# Nanobody replacements against a bacterial GIY-YIG domain-containing protein

Target sequence: MQNKGFVYILRSLKNNKFYIGSSSNLVTRFRQHQLGYVKATRYIRPLKLELFQEYSDINLARAIEQKLKKLKRKDYVENIIRDGSIAMGP

Starting nanobody (numbered sequentially, not by an antibody scheme): EVQVVESGGGLVQPGGSLRLSCAASGFTFSSEPYIMGWYRQAPGNQHERVAIILDDGNTNYPDSVKGRFTISRDNAKNTGYLQMNSLKSEDTAVYYCATLIERRSKTAEQYWGQGTQVTVSS

Modelled complex:
Amino acid sequence: MQNKGFVYILRSLKNNKFYIGSSSNLVTRFRQHQLGYVKATRYIRPLKLELFQEYSDINLARAIEQKLKKLKRKDYVENIIRDGSIAMGP
Amino acid sequence: EVQVVESGGGLVQPGGSLRLSCAASGFTFSSEPYIMGWYRQAPGNQHERVAIILDDGNTNYPDSVKGRFTISRDNAKNTGYLQMNSLKSEDTAVYYCATLIERRSKTAEQYWGQGTQVTVSS
Repeated sequence: MQNKGFVYILRSLKNNKFYIGSSSNLVTRFRQHQLGYVKATRYIRPLKLELFQEYSDINLARAIEQKLKKLKRKDYVENIIRDGSIAMGP
Repeated sequence: EVQVVESGGGLVQPGGSLRLSCAASGFTFSSEPYIMGWYRQAPGNQHERVAIILDDGNTNYPDSVKGRFTISRDNAKNTGYLQMNSLKSEDTAVYYCATLIERRSKTAEQYWGQGTQVTVSS
């Protein structure tokens, strides 16, 4: 049995870059980012939660996260935020 | 058990306003970590985020509604709100309230309402 998973997109208010992640406990995970407990975002705080999206399990969420990261397309991430949803599948 | 119920939808002319409500039960906004949001779905589309509010009061909106829509909540009434101003025909959709709740020692769960229709037409 798999827990639900969430893909999320953060924007750094410091340098305007995006961070993409996935988690089953998004509210706590975002607090960890804001408190500086996540190394990948520690030095680009403060952060804004731009969007998150639910998936039926965490493995699916992780696959979507990796697919988005591999595209390395800031314009695609900006379109997702503009559209308010992630349309791609695994 | 957790439920959220939307109300306040209807027919409105372009340029008009509506206020949607999201009544929550089975948890309290003051006792659980949460993110509450409003989403919309037009026929043939996925749910689109139109607003979120975190338990610390921070909000976020896509550019398509920024400056026109305002999300808020009243913790004492266990109710969230979406104030929609300067409505346009492209805002026509079913609007859903959804609340992501993290219970202690557990993964987050998202609870969706049944939706309320908003129609912007002259």

Every structure and binding outcome here came from computational prediction, not measurement.

## 1. p.Ala108Ile

The p.Ala108Ile variant was predicted to bind far worse than the starting design, which remained the incumbent. In CDR3, Ala108 had rested against target Phe6 and shared a backbone hydrogen bond with target Ser24. Isoleucine yielded no reliable complex, perhaps because its bulk prevented that close approach.

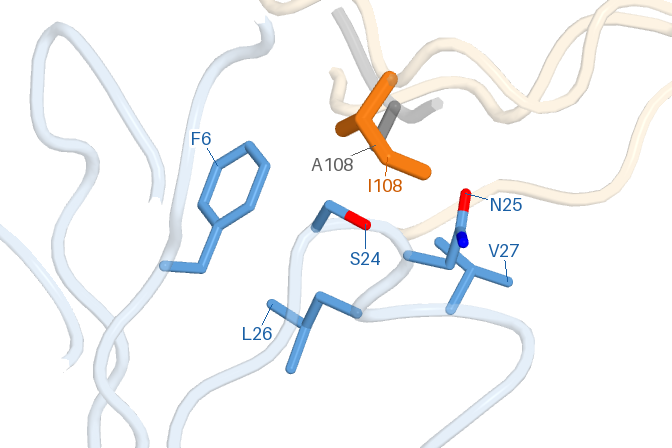
The p.Ala108Ile site, with the old side chain gray, the new one orange, and target Phe6, Ser24, Asn25, Leu26 and Val27 blue. Each close-up shows one of several predicted models, with close polar atoms joined by dashes; the text follows the consensus of the predictions, so the two can differ.

## 2. p.Gln110Leu

Against the incumbent, p.Gln110Leu came out equivalent in predicted binding. Gln110 in CDR3 had only grazed target Phe6, Phe52 and Glu54. Leucine settled against target Phe6 and Glu54, but the closer fit brought no evident benefit and was not kept.

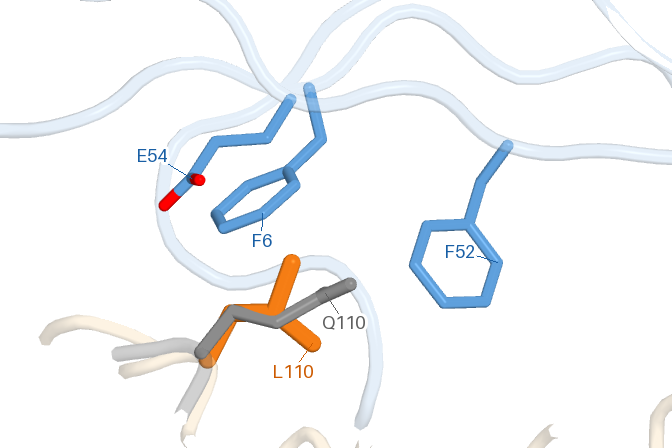
The p.Gln110Leu site with target Phe6, Phe52 and Glu54.

## 3. p.Ile35Phe + p.Glu102Leu

The candidate with p.Ile35Phe + p.Glu102Leu was a far weaker predicted binder than the incumbent and was dropped. Ile35 in CDR1 had lain against target Leu26, Val27 and Phe52. Glu102 in CDR3 had hydrogen-bonded to the target backbone from Leu26 to Thr28, and to the Thr28 side chain. No dependable pose emerged, and this candidate could not separate the effect of added bulk from that of lost polarity.

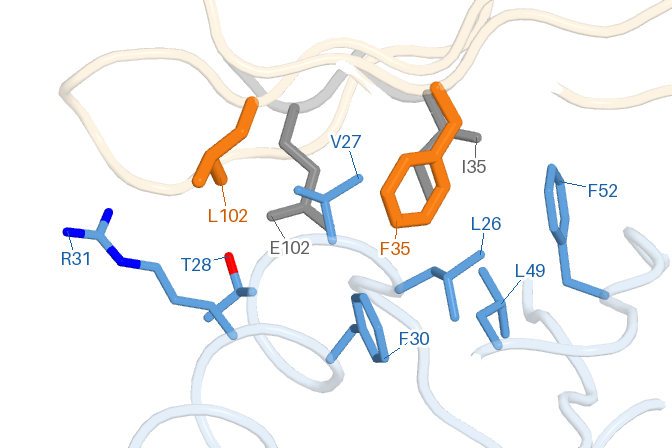
The p.Ile35Phe + p.Glu102Leu sites, with target residues including Leu26, Val27, Thr28 and Phe52.

## 4. p.Glu102Leu

Prediction placed p.Glu102Leu alone far below the incumbent, which stood. This replacement was enough to leave the complex without a credible pose. Leucine's side chain cannot hydrogen-bond, so it may have covered polar groups around target Asn25 and Thr28 without satisfying them.

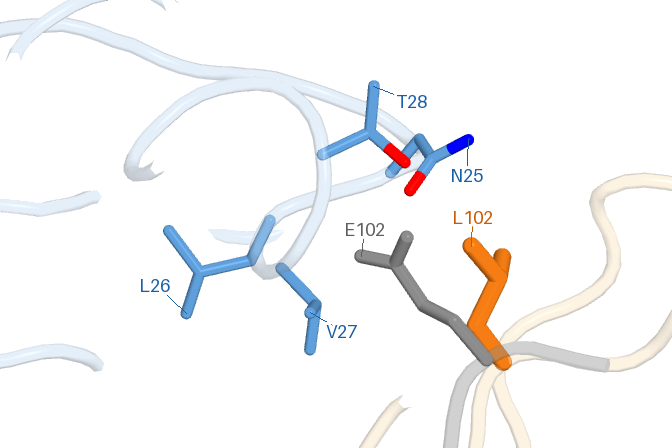
The p.Glu102Leu site with target Asn25, Leu26, Val27 and Thr28.

## 5. p.Asn60Ser + p.Gln110Leu

The p.Asn60Ser + p.Gln110Leu variant was predicted to bind better and became the incumbent. Asn60 in CDR2 had touched target Lys48 and hydrogen-bonded to target Glu50 and the Leu49 backbone. The shorter serine concentrated on target Glu50, bonding to both its backbone and side chain. Binder Leu110 lay against target Phe52 and Glu54. Because p.Gln110Leu alone had been neutral, the gain plausibly came from serine or from the pairing.

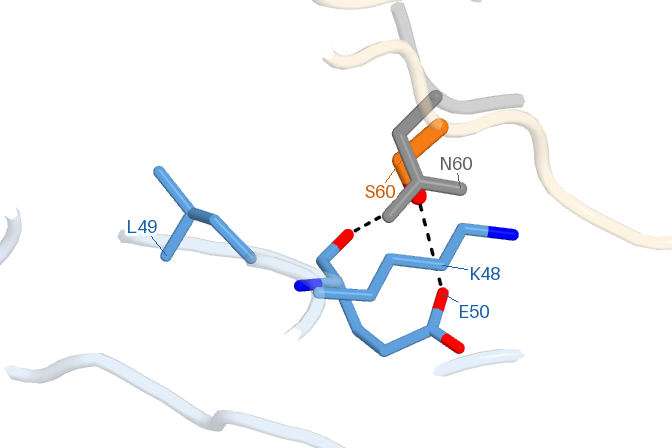
The p.Asn60Ser site with target Lys48, Leu49 and Glu50.

## 6. p.Leu54Trp

Compared with the incumbent, p.Leu54Trp came out worse in predicted binding and was discarded. Leu54 in CDR2 had contacted target Phe30 and Leu49, and tryptophan additionally reached Lys48. Despite some gains elsewhere, binder Arg49 lost its packing and backbone bond with target Gly84, and binder Ile52 left target Leu49. The large ring may have displaced the neighboring interface.

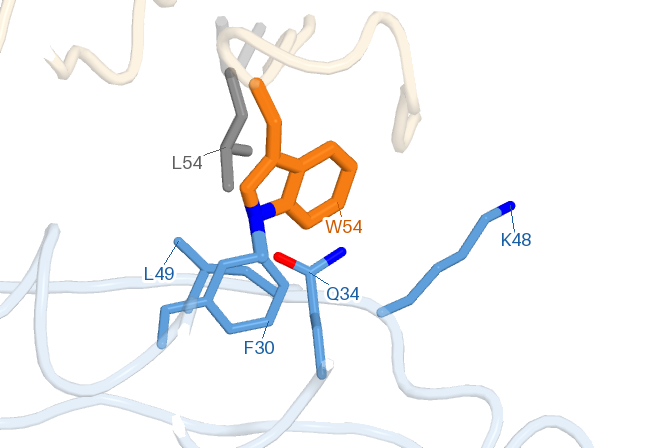
The p.Leu54Trp site with target Phe30, Gln34, Lys48 and Leu49.

## 7. p.Ser60Tyr + p.Ala108Thr

The candidate with p.Ser60Tyr + p.Ala108Thr was a weaker predicted binder, so the incumbent stayed. Tyrosine traded serine's hydrogen bonds to target Glu50 for contact with target Lys48. Threonine preserved alanine's contacts and added a bond to the target Leu26 backbone. Binder Arg49 lost its hold on target Ile81 and Gly84. The contacts cast more suspicion on tyrosine, although neither replacement was isolated.

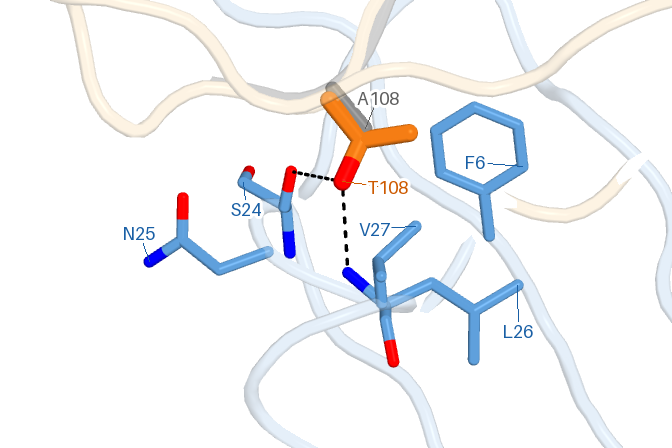
The p.Ala108Thr site with target Phe6, Ser24, Asn25, Leu26 and Val27.

## 8. p.Ser60Trp

Modelling put p.Ser60Trp below the incumbent, and it was set aside. Like tyrosine, tryptophan leaned on target Lys48 and gave up the Glu50 bonds, while binder Arg49 again lost target Ile81 and Gly84. The repeated pattern suggested that large aromatics fitted this polar site poorly.

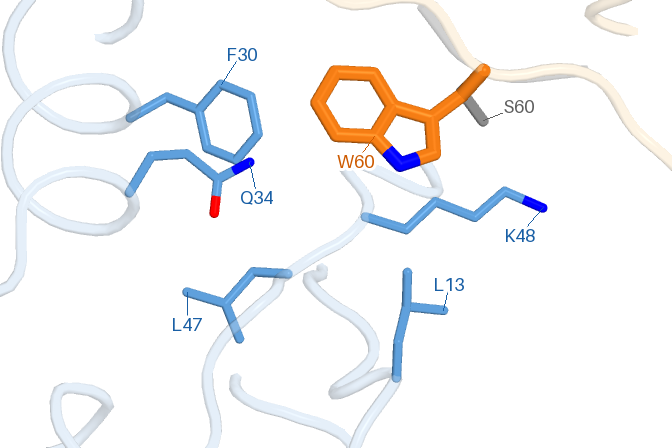
The p.Ser60Trp site, with the old binder laid onto the new pose, and target Leu13, Phe30, Gln34, Leu47 and Lys48.

## 9. p.Ala108Leu

The p.Ala108Leu variant was expected to bind far worse and was not retained. Alanine's fit against target Phe6 and Ser24 gave way to an uncertain pose. Moving the branch farther from the backbone than in isoleucine apparently did not relieve the crowding.

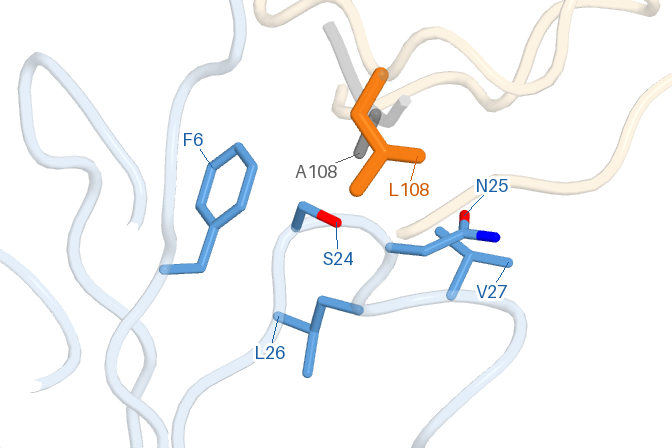
The p.Ala108Leu site with target Phe6, Ser24, Asn25, Leu26 and Val27.

## 10. p.Ala108Met

For p.Ala108Met, computed binding was far worse than the incumbent's, and alanine stayed. Even this flexible, unbranched chain produced no reliable complex. Since the smaller threonine had preserved a pose, size seemed the likeliest constraint beside target Phe6 and Ser24.

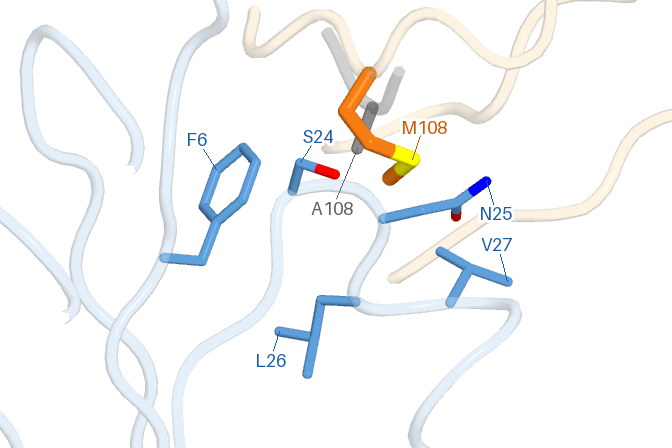
The p.Ala108Met site with target Phe6, Ser24, Asn25, Leu26 and Val27.

## 11. p.Lys106His

The candidate with p.Lys106His was comparable to the incumbent in predicted binding and was not adopted. Lys106 in CDR3 had brushed target Asn25, and histidine only skimmed target Ser24 and Asn25. Neither side chain appeared to contribute much.

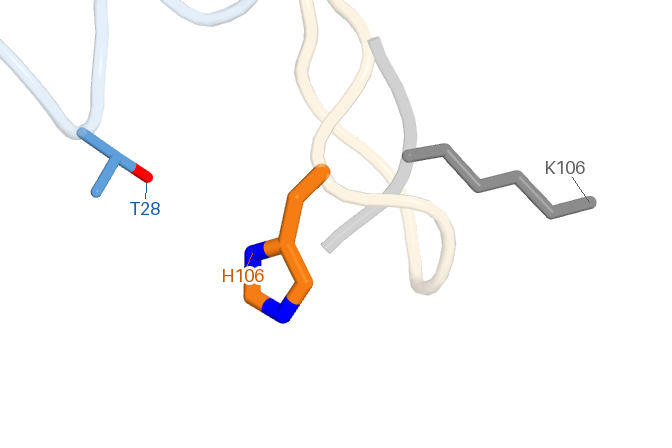
The p.Lys106His site with target Thr28.

## 12. p.Glu102Lys

Prediction placed p.Glu102Lys level with the incumbent, so glutamate remained. Lysine lost glutamate's hydrogen bonds and hardly reached target Asn25, Val27 and Thr28. In possible compensation, binder Lys106 and Ala108 engaged target Asn25 and binder Thr107 met target Asn3, although Ala108 left target Phe6. Negative charge was therefore dispensable. Unlike leucine, lysine may have been tolerated because its charged tip could turn toward water.

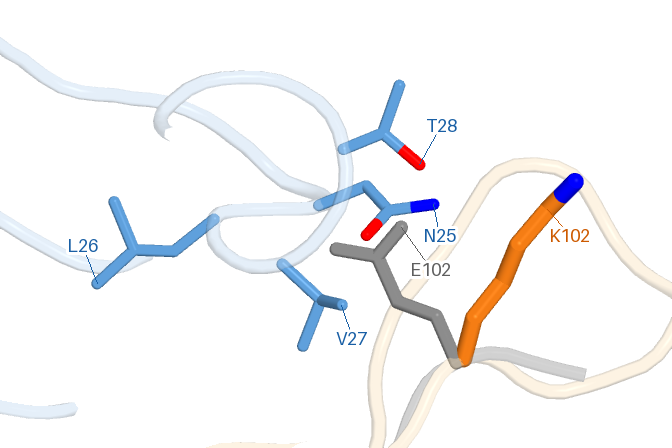
The p.Glu102Lys site with target Asn25, Leu26, Val27 and Thr28.

## 13. p.Leu54Val

The p.Leu54Val variant was predicted to bind far better and became the incumbent. Valine kept the hydrophobic contacts with target Phe30 and Leu49. Binder Ile52 shifted from target Leu49 to Phe52, and binder Glu102 and Lys106 gained hydrogen bonds to target Asn25. Meanwhile, binder Ile35 left target Phe52, and binder Glu102 lost its bond to the target Leu26 backbone. A shorter side chain possibly let the surfaces settle together, consistent with tryptophan's opposite effect.

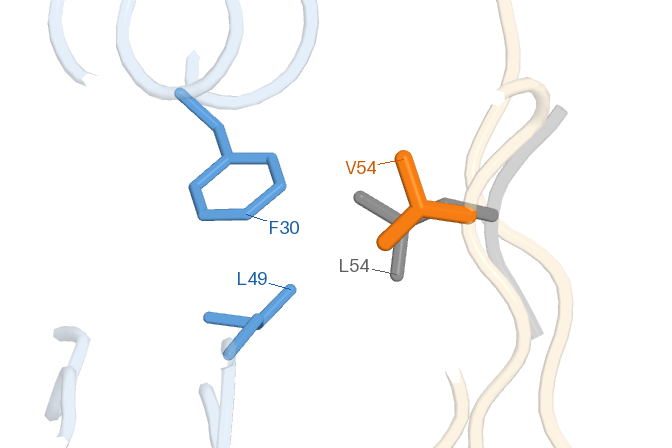
The p.Leu54Val site with target Phe30 and Leu49.

## 14. p.Thr107Asn

Against the new incumbent, p.Thr107Asn was computed to be equivalent and was not kept. Asparagine retained this CDR3 position's contact with target Asn3 and added a hydrogen bond to it, while framework Gln46 bonded to the target Ile86 backbone. These bonds may merely have replaced bonds to water.

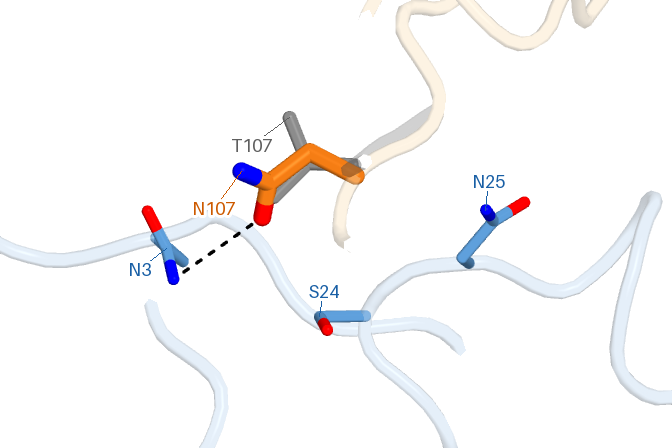
The p.Thr107Asn site with target Asn3, Ser24 and Asn25.

## 15. p.Leu100Ile

The candidate with p.Leu100Ile was a weaker predicted binder than the incumbent and was dropped. Leu100 in CDR3 had nestled among target Phe6, Leu26, Val27 and Phe52, whereas isoleucine missed Leu26. Amid other gains and losses, binder Pro33 parted from target Val27. Branching nearer the backbone seemed to suit this hydrophobic patch less well.

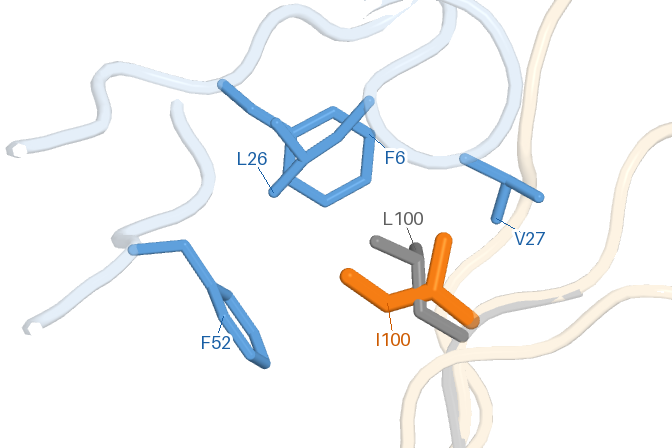
The p.Leu100Ile site with target Phe6, Leu26, Val27 and Phe52.

## 16. p.Lys106Ser

Modelling put p.Lys106Ser on a par with the incumbent, which stood. Serine kept the backbone hydrogen bond with target Asn25, although binder Ala108 lost touch with target Phe6. An interaction through the backbone would explain this position's indifference to its side chain.

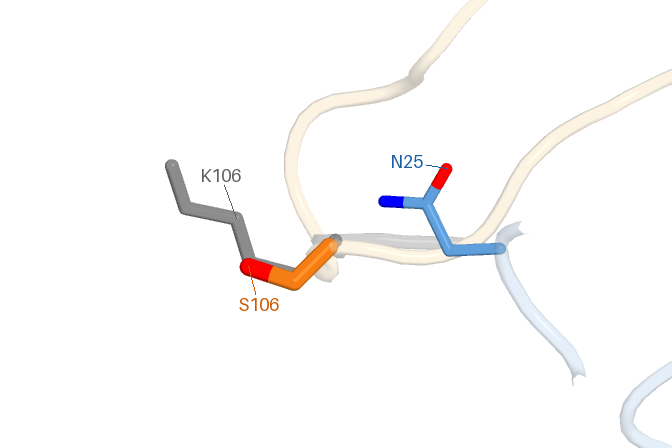
The p.Lys106Ser site with target Asn25.

## 17. p.Thr59Ile

The p.Thr59Ile variant was predicted to bind better and became the incumbent. At this CDR2 position, both residues only grazed target Lys48, so direct contact did not explain the gain. Elsewhere, binder Ile35 regained target Phe52, binder Asn58 met target Phe30, and binder Gln46 bonded to the target Ile86 backbone, suggesting an indirect effect.

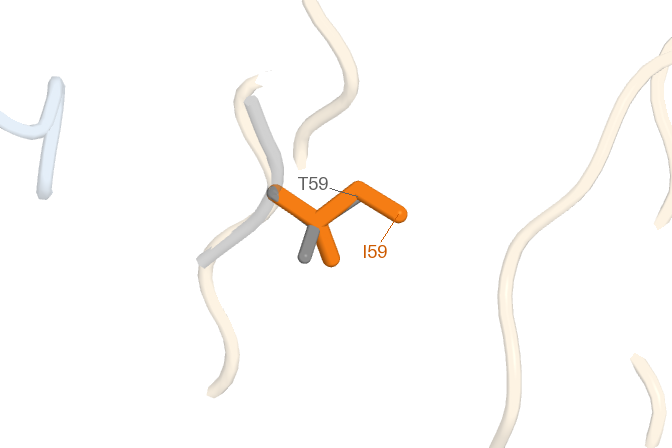
The p.Thr59Ile site, with no target residue near enough to draw.

## Final design and the target's preferences

The best design carried p.Leu54Val + p.Thr59Ile + p.Asn60Ser + p.Gln110Leu. Its interface was modelled with confidence, and its predicted binding was far better than the starting design's.

Final sequence: EVQVVESGGGLVQPGGSLRLSCAASGFTFSSEPYIMGWYRQAPGNQHERVAIIVDDGNISYPDSVKGRFTISRDNAKNTGYLQMNSLKSEDTAVYYCATLIERRSKTAELYWGQGTQVTVSS

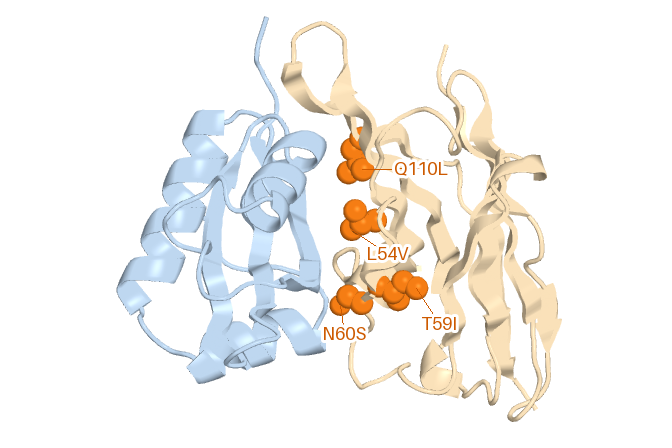
The whole final complex, with the target pale blue, the binder pale orange and the changed side chains as orange spheres.

The predictions favored a closely fitted aliphatic center: binder Ile35 and Leu100 against target Leu26, Val27 and Phe52, and compact binder Val54 against target Phe30 and Leu49. Around it, they favored small, polar Ser60 facing target Glu50, and tiny Ala108 beside the target Ser24 backbone. Framework Arg49, never itself replaced, formed a salt bridge with target Glu50 and bonded to the Ile81 and Gly84 backbones. Binder Ile59 helped, apparently indirectly, while binder positions 106, 107 and 110 tolerated the replacements tried.

At binder position 102, the predictions accepted either glutamate or lysine but strongly disfavored leucine. They also argued against large aromatics at 54 or 60, isoleucine at 100 and, especially, bulky hydrophobic side chains at 108.